User: How can a nanobody grip a surface where exposed aromatic and aliphatic side chains lie among polar groups that give up water reluctantly? My target is an MPN domain-containing protein from Chloroflexota.

Target sequence: MLKISKQVGDRLISHALEESPNECCGLLLGQAGNDYPEITEIREITNIVNSPTRYQMDPQEYVNAWQESERRSLDVIACYHSHTRGANRFSETDRRLALENGWIDFPFVLVVLHDKVNPKILAFNVDSSGKVEEITVELI

Starting nanobody: QVQLQESGGGLVQAGGSLRLSCAASGNISSINFMGWYRQAPGKEREFVAGILFGVTGYADSVKGRFTISRDNAKNTVYLQMNSLKPEDTAVYYCAALKYGRPPIYWGQGTQVTVSS

Predicted complex (target, then binder):
């Protein structure tokens, strides 16, 4: 289970809507140290490929977010991106990129805008064998 | 454990060029970010250039003058620095991330001095 503050949940949806039809991306910060990770902050990162079907985080913004988390004693809990069209699920492309880039046993949060009136926040994990498992999300 | 070794620093006149190298060794699988930071005396360490998952990025102060590249066969990242200015004078540090996350692995640094 992944706990996300309502403020971050609202910002995730707003960021995805603002960037639509392009995919958005970024990092989610909080406290990892207990039974269930709790996300309390968001770091929006520029998608440098400006695509409705792909994302690539700006390298400077990405490293800046990690350095900030260290200075503030926060954990980076997950990365996120949005799907503005297509399936309401973690795609085969997402799975292959996770494996190729070494994002293994690290939560992905997906903001799905297939229905912009009813956006969804989903979470997934990819293990070393490439198996994708959904993580329950609880807005708090 | 990742070890990073910088080379290529030195003294150069303004308008000149230098090429920095950073070789990674040790447990180097899953290094997804490699890049360069610099620190001038009395200033905070700042980002210069990086490659994250194969995508390059640059600080505004160096865009158009510096080029980062990576040789995957040698596990080495290069920083070609052209049109150097006195304000580029700093200790340049190589940095790497495994799995795109901390800890950040740092090199020992190499001095670049640009004389006017």
């Amino acid at each position: 289970m992944l706990k996300i503050s309502k403020q971050v949940g609202d910002r995730l949806i707003s960021h995805a809507l603002e960037e639509s039809p392009n995919e958005c991306c970024g990092l989610l910060l909080g406290q990892a140290g207990n039974d269930y990770p709790e996300i309390t902050e968001i770091r929006e990162i520029t998608n440098i490929v400006n695509s409705p079907t792909r994302y690539q985080m700006d390298p400077q913004e990405y490293v800046n977010a990690w350095q900030e988390s260290e200075r503030r004693s926060l954990d980076v809990i997950a990365c996120y991106h949005s799907h503005t069209r297509g399936a309401n699920r973690f795609s085969e492309t997402d799975r292959r990129l996770a494996l190729e880039n070494g994002w293994i046993d690290f939560p992905f949060v997906l903001v799905v805008l297939h229905d912009k009136v009813n956006p969804k926040i989903l979470a997934f994990n990819v293990d070393s064998s490439g198996k994708v498992e959904e993580i329950t999300v609880e807005l708090i | 454990q990742v070890q990073l070794q910088e080379s290529g620093g030195g003294l150069v006149q303004a308008g000149g060029s230098l090429r920095l190298s950073c070789a990674a060794s040790g447990n180097i699988s899953s290094i997804n970010f490699m890049g360069w930071y610099r620190q001038a005396p009395g200033k905070e360490r700042e980002f210069v250039a990086g490659i994250l998952f194969g995508v390059t990025g640059y600080a505004d102060s160096v865009k158009g003058r510096f080029t980062i590249s990576r040789d995957n066969a040698k596990n080495t990242v290069y920083l070609q620095m052209n049109s150097l200015k006195p304000e580029d004078t700093a200790v340049y540090y190589c940095a790497a991330l495994k799995y795109g996350r901390p800890p950040i692995y740092w090199g020992q640094g190499t001095q670049v001095t640009v004389s006017s």

Reply: It has to cover the greasy parts while leaving buried polar groups with partners. Every structure and binding effect here is a computed prediction, not a measurement. Numbering runs sequentially along each chain, with no antibody scheme, and all mutations are in the nanobody.

Initially, CDR1 and the framework meet the target helix bearing Q60 and V63. CDR2 lies against the target's P59, Y62 and W103, and CDR3 against its W66, Q67 and E70. This design is the first template, the best so far, on which variants are built.

User: What does F33T/V55L/Y99L do?

Reply: Predicted affinity is much lower. In the template, F33 of CDR1 rests on the target's V63, V55 of CDR2 on its I48 and Q56, and Y99 of CDR3 grazes its G102 and W103. The variant cannot be placed reliably, so its contacts are unknown and no single mutation can be blamed.

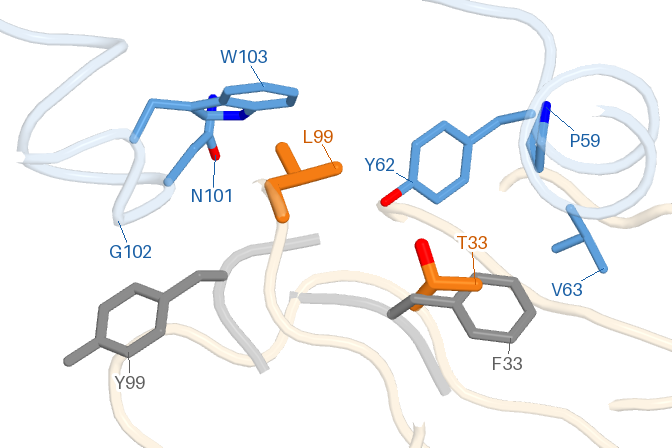
Y99L and F33T near target P59, Y62, V63 and W103, with old side chains gray, new ones orange and target residues blue. Only one of the repeated predictions is pictured each time, with dashes for its possible hydrogen bonds; some don't hold up in repeat predictions, and the text doesn't count them.

User: And G100R/R101G, exchanging two CDR3 neighbors?

Reply: This is expected to be a far weaker binder. The backbone of G100 hydrogen-bonds to the target's Y62 and W66, while R101 lies against W66. No dependable binding mode remains, suggesting that order matters as well as composition.

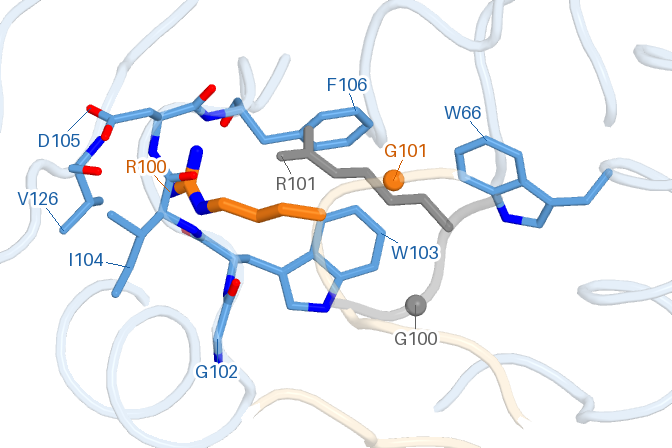
G100R/R101G overlaid on the template's pose, near target W66, W103 and F106.

User: What about A59L/R101M?

Reply: The pair is predicted to be very harmful. A59 in CDR2 has no consistent target partner, whereas R101 touches the target's W66. The variant's position is uncertain, and this pair cannot separate the two effects.

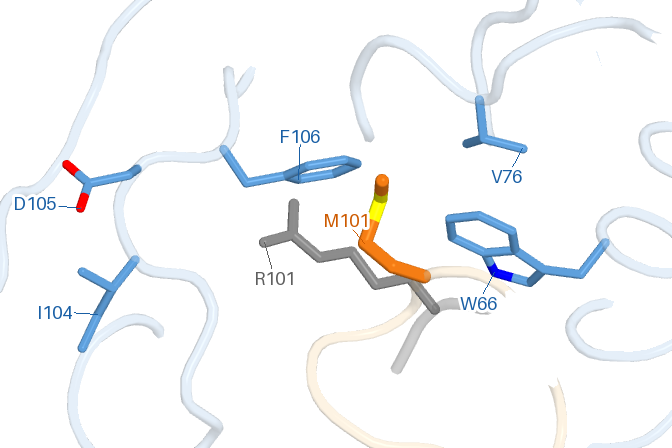
R101M overlaid on the template's pose, near target W66, V76 and F106.

User: And R101M alone?

Reply: Predicted affinity again drops sharply, with no trustworthy pose, so A59L is not needed for the loss. Methionine keeps a long, flexible chain but lacks the charged guanidinium group, which may suit the ring of the target's W66 or its acidic surroundings.

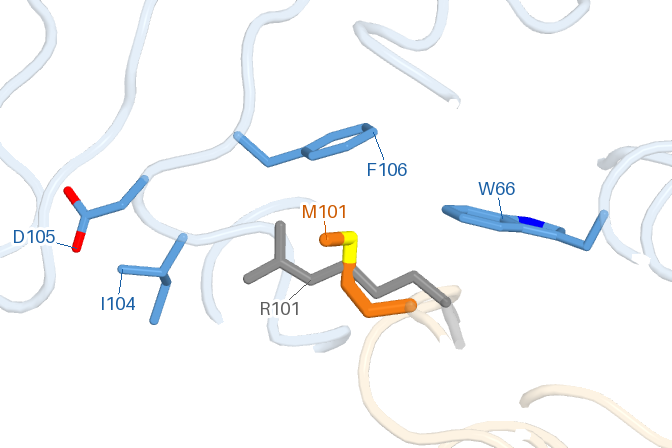
R101M overlaid on the template's pose, beside target W66, I104, D105 and F106.

User: How does F53H fare in CDR2?

Reply: It is expected to be a weaker binder. F53 sits against the target's N101 and W103, and with histidine the docking becomes uncertain. A smaller, more polar ring probably covers that tryptophan less well.

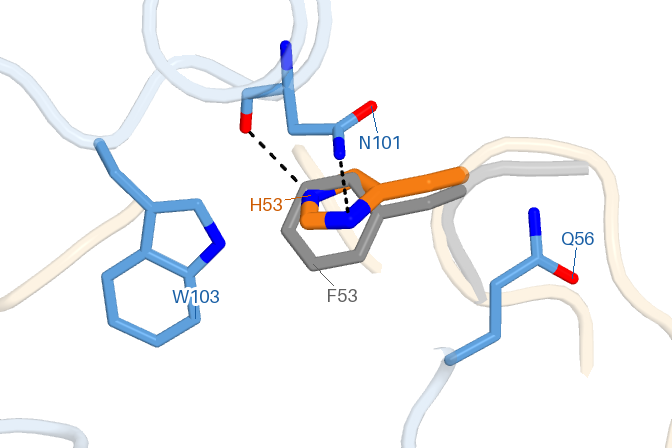
F53H with target Q56, N101 and W103.

User: What happens with V55I/G100L/R101T?

Reply: Predicted affinity falls steeply, and no clear pose emerges. The mutations enlarge the residue on the target's I48 and Q56, add bulk where G100 bonds to its Y62 and W66, and remove the arginine. That last change might suffice, though it is not isolated here.

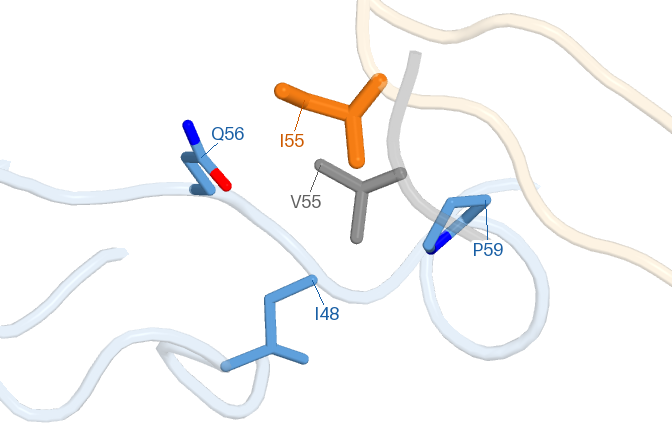
V55I with target I48, Q56 and P59.

User: And L52I/F53H/V55K, all in CDR2?

Reply: Together they are predicted to be strongly harmful. L52 normally nestles against the target's M57, P59 and Y62, and the new contacts cannot be determined. The loss exceeds that of F53H alone, so altered branching at 52, a charge near the target's I48, or both probably add to it.

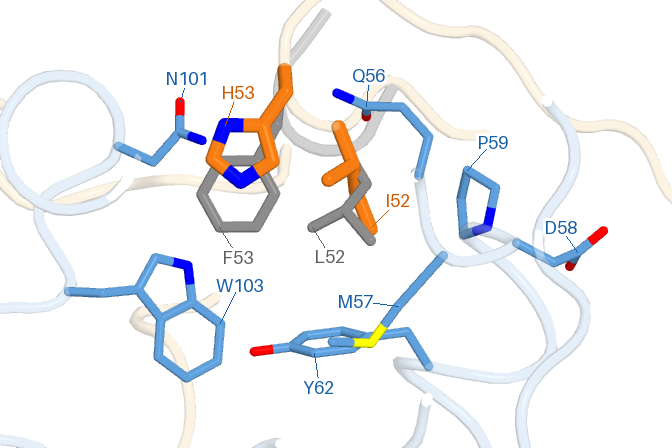
L52I and F53H overlaid on the template's pose, near target M57, P59, Y62 and W103.

User: What does G57L/G100Y give?

Reply: A much weaker binder is expected, without a settled orientation. G57 in CDR2 skims the target's P59, and G100 brings its backbone up to the target's Y62 and W66. Large side chains may crowd either spot.

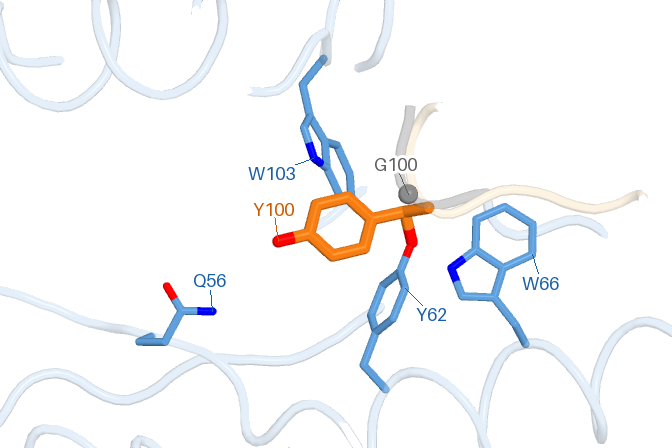
G100Y with target Q56, Y62, W66 and W103.

User: How about G50W?

Reply: Predicted affinity is far lower. G50 in CDR2 only brushes the target's P59, and the tryptophan variant has no reliable placement. The apparent gap may be too small for an indole.

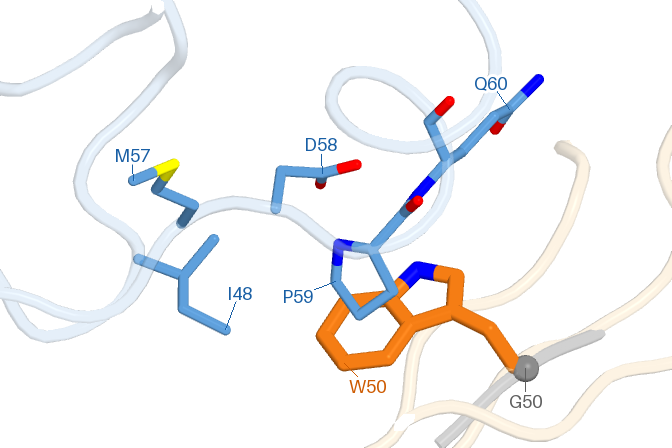
G50W overlaid on the template's pose, near target D58, P59 and Q60.

User: And G50F?

Reply: This too is predicted to be very harmful, leaving the pose unresolved. Both aromatics giving the same result suggests little room between position 50 and the target's P59.

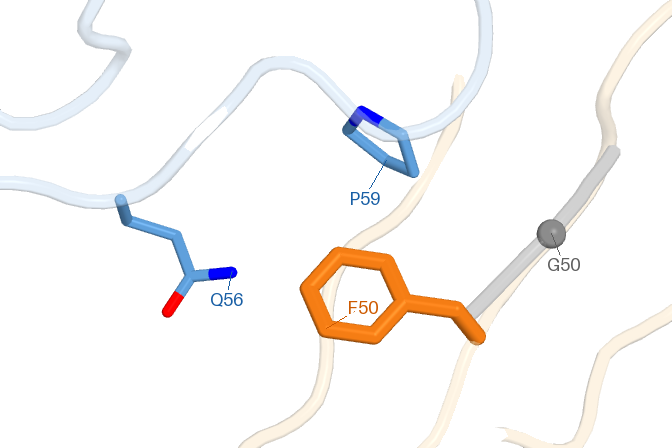
G50F with target Q56 and P59.

User: What does P102N do in CDR3?

Reply: Predicted affinity is higher, and this becomes the template. Proline rests on the target's W66 and E70, whereas asparagine makes a backbone hydrogen bond to W66. The nanobody's Y99 now touches the target's I104 and bonds to its backbone, and the nanobody's own I104 reaches the target's E70. Removing proline's ring frees a backbone NH and plausibly lets the loop settle differently.

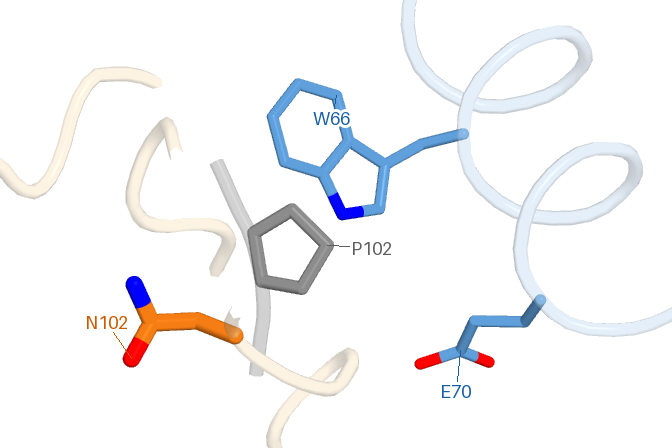
P102N with target W66 and E70.

User: What about F33W/Y99V on that template?

Reply: It is expected to be a much stronger binder, and both mutations are kept. Where F33 meets only the target's V63, W33 spans P59, Y62 and V63 and hydrogen-bonds to the P59 backbone. An indole offers a broad face and an NH donor, which suits that mixed patch.

V99 gives up tyrosine's backbone bonds to the target's G102 and I104 but stays on its W103 and F106. In the framework, Y37 gains a hydrogen bond to the target's Q67, and F47 reaches its V63. W33 is an appealing explanation, but neither mutation is tested alone.

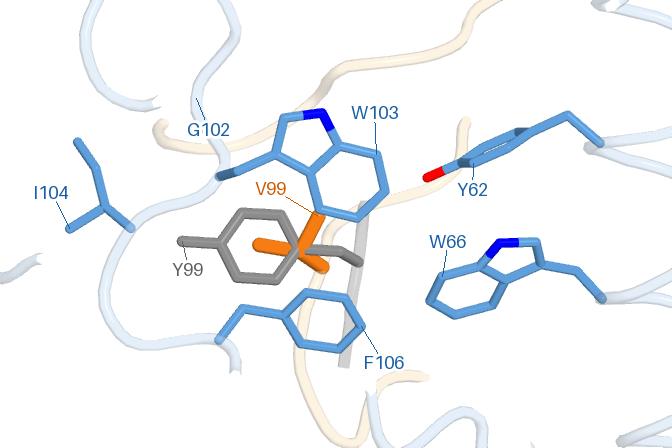
Y99V with target Y62, W66, W103 and F106.

User: And N32I/W33S/V55S?

Reply: Predicted affinity is greatly reduced, and the complex is no longer well defined. In the template, N32 of CDR1 hydrogen-bonds to the target's Y62, which isoleucine's side chain cannot do. Serines also offer little to replace W33 on the target helix or V55 on its I48, Q56 and P59. Any of these may contribute.

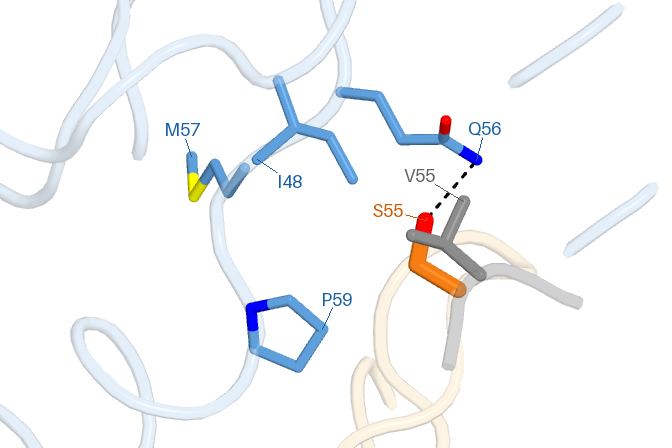
V55S with target I48, Q56, M57 and P59.

User: What comes of I31V/G54E?

Reply: The pair is predicted to be helpful and joins the template. Neither position 31 in CDR1 nor 54 in CDR2 holds a steady target contact before or after, so contacts do not explain the gain.

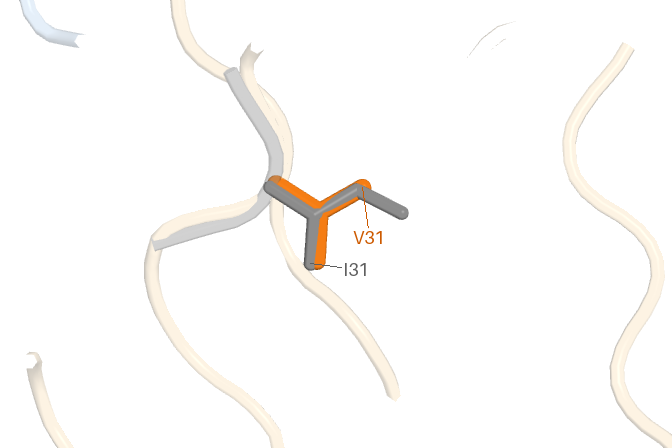
I31V, with no target residue close enough to be drawn.

User: How does N32R/L52Y/N102G compare?

Reply: A far weaker binder is expected, with no credible pose. N32 bonds to the target's Y62 and touches its W103, and L52 fits against its M57, P59 and Y62. Larger residues may overfill this area. N102 by now only grazes the target's W66, though glycine could still loosen CDR3.

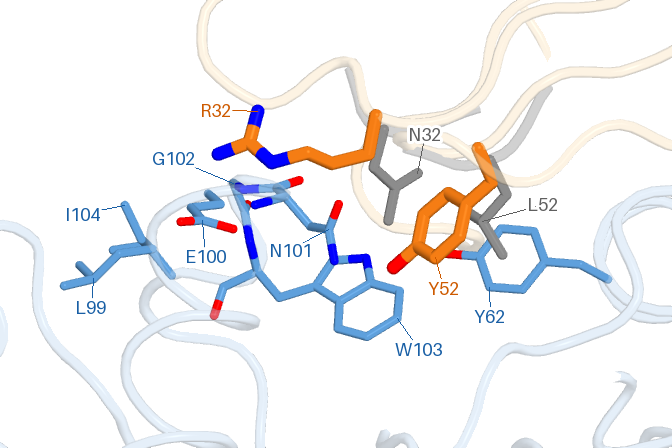
L52Y and N32R overlaid on the template's pose, near target Y62, N101 and W103.

User: And G100S/R101G?

Reply: Predicted affinity is lower. In this template, R101 lies against the target's A32 and D75 and forms a salt bridge with D75. Glycine loses both partners and merely skims the target's W66. G100 lightly touches the target's W66, V76 and F106, and serine keeps only the first. The lost salt bridge is a likely cause, although serine may share responsibility.

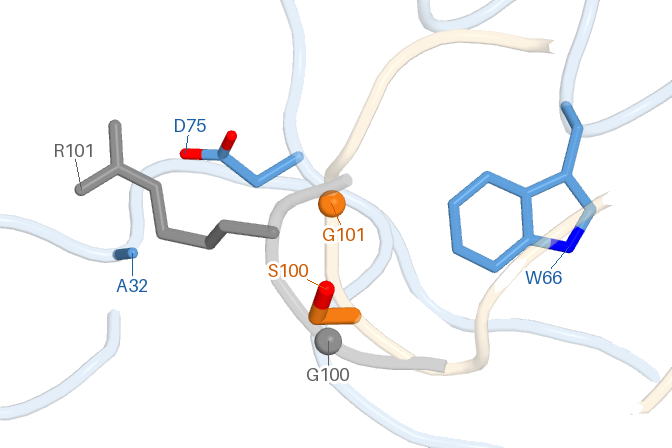
R101G and G100S with target A32, W66 and D75.

User: What does V55G/G57A/L97V do?

Reply: This is expected to be a stronger binder, and it becomes the template. G55 trades valine's packing on the target's I48, Q56 and P59 for a backbone hydrogen bond to Q56, and the backbones of the nanobody's L52 and E54 now bond to Q56 too. Glycine may let the turn approach more closely. A57 rests its methyl group on the target's P59 and Q60, where glycine hardly reached P59.

In CDR3, V97 keeps leucine's contacts with the target's Y62 and W66 but loses V63, while V99 gains W66. Framework Y37 and F47 also release the target's V63, and Y37 stops packing on Q67 while retaining its hydrogen bond. The gain belongs to the three mutations jointly.

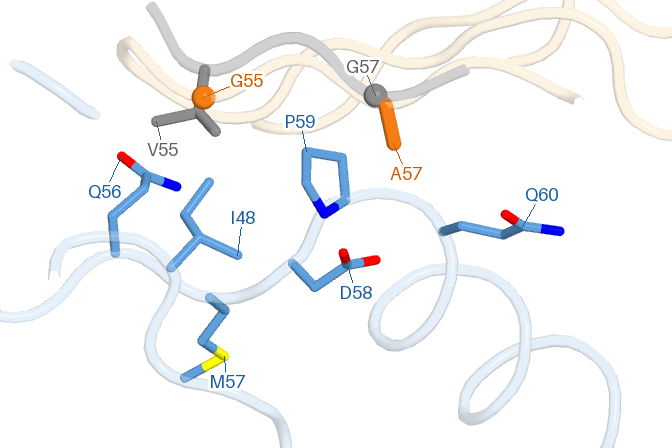
V55G and G57A with target I48, Q56, P59 and Q60.

User: Which design is best overall?

Reply: That one, carrying I31V/F33W/G54E/V55G/G57A/L97V/Y99V/P102N. Its predicted affinity is far higher than the starting nanobody's, and its interface is modelled with confidence.

Final sequence: QVQLQESGGGLVQAGGSLRLSCAASGNISSVNWMGWYRQAPGKEREFVAGILFEGTAYADSVKGRFTISRDNAKNTVYLQMNSLKPEDTAVYYCAAVKVGRNPIYWGQGTQVTVSS

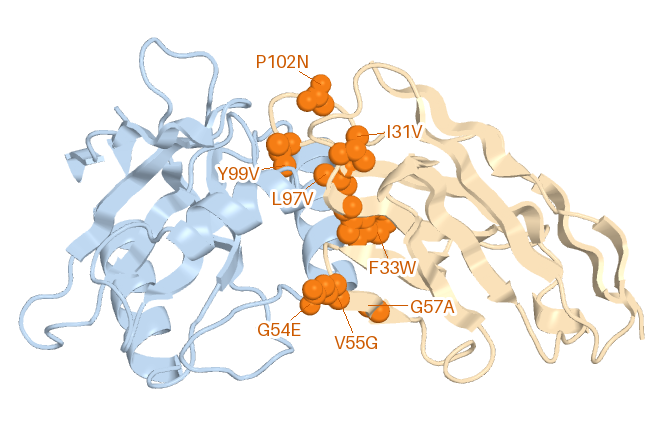
The final complex, with the target pale blue, the nanobody pale orange and side chains that differ from the start as orange spheres.

User: So what does this target want from a binder?

Reply: The predictions favor hydrophobic cover with well-placed polar partners. W33 and L52 cover the target's P59 and Y62, F53 meets its W103, and compact valines at 97 and 99 lie along its Y62, W66, W103 and F106. Around them, N32 bonds to the target's Y62, Y37 to its Q67, the nanobody's I104 backbone to its E70, and R101 pairs with its D75. Small residues at 55 and 57 accompany a CDR2 backbone that engages the target's Q56, and asparagine is preferred to proline at 102.

The clearest things to avoid, from single mutations, are aromatics at 50, histidine at 53 and methionine in place of R101. Replacing G100, enlarging 52 or shrinking 33 also looks unfavorable, though that evidence comes only from combined mutations.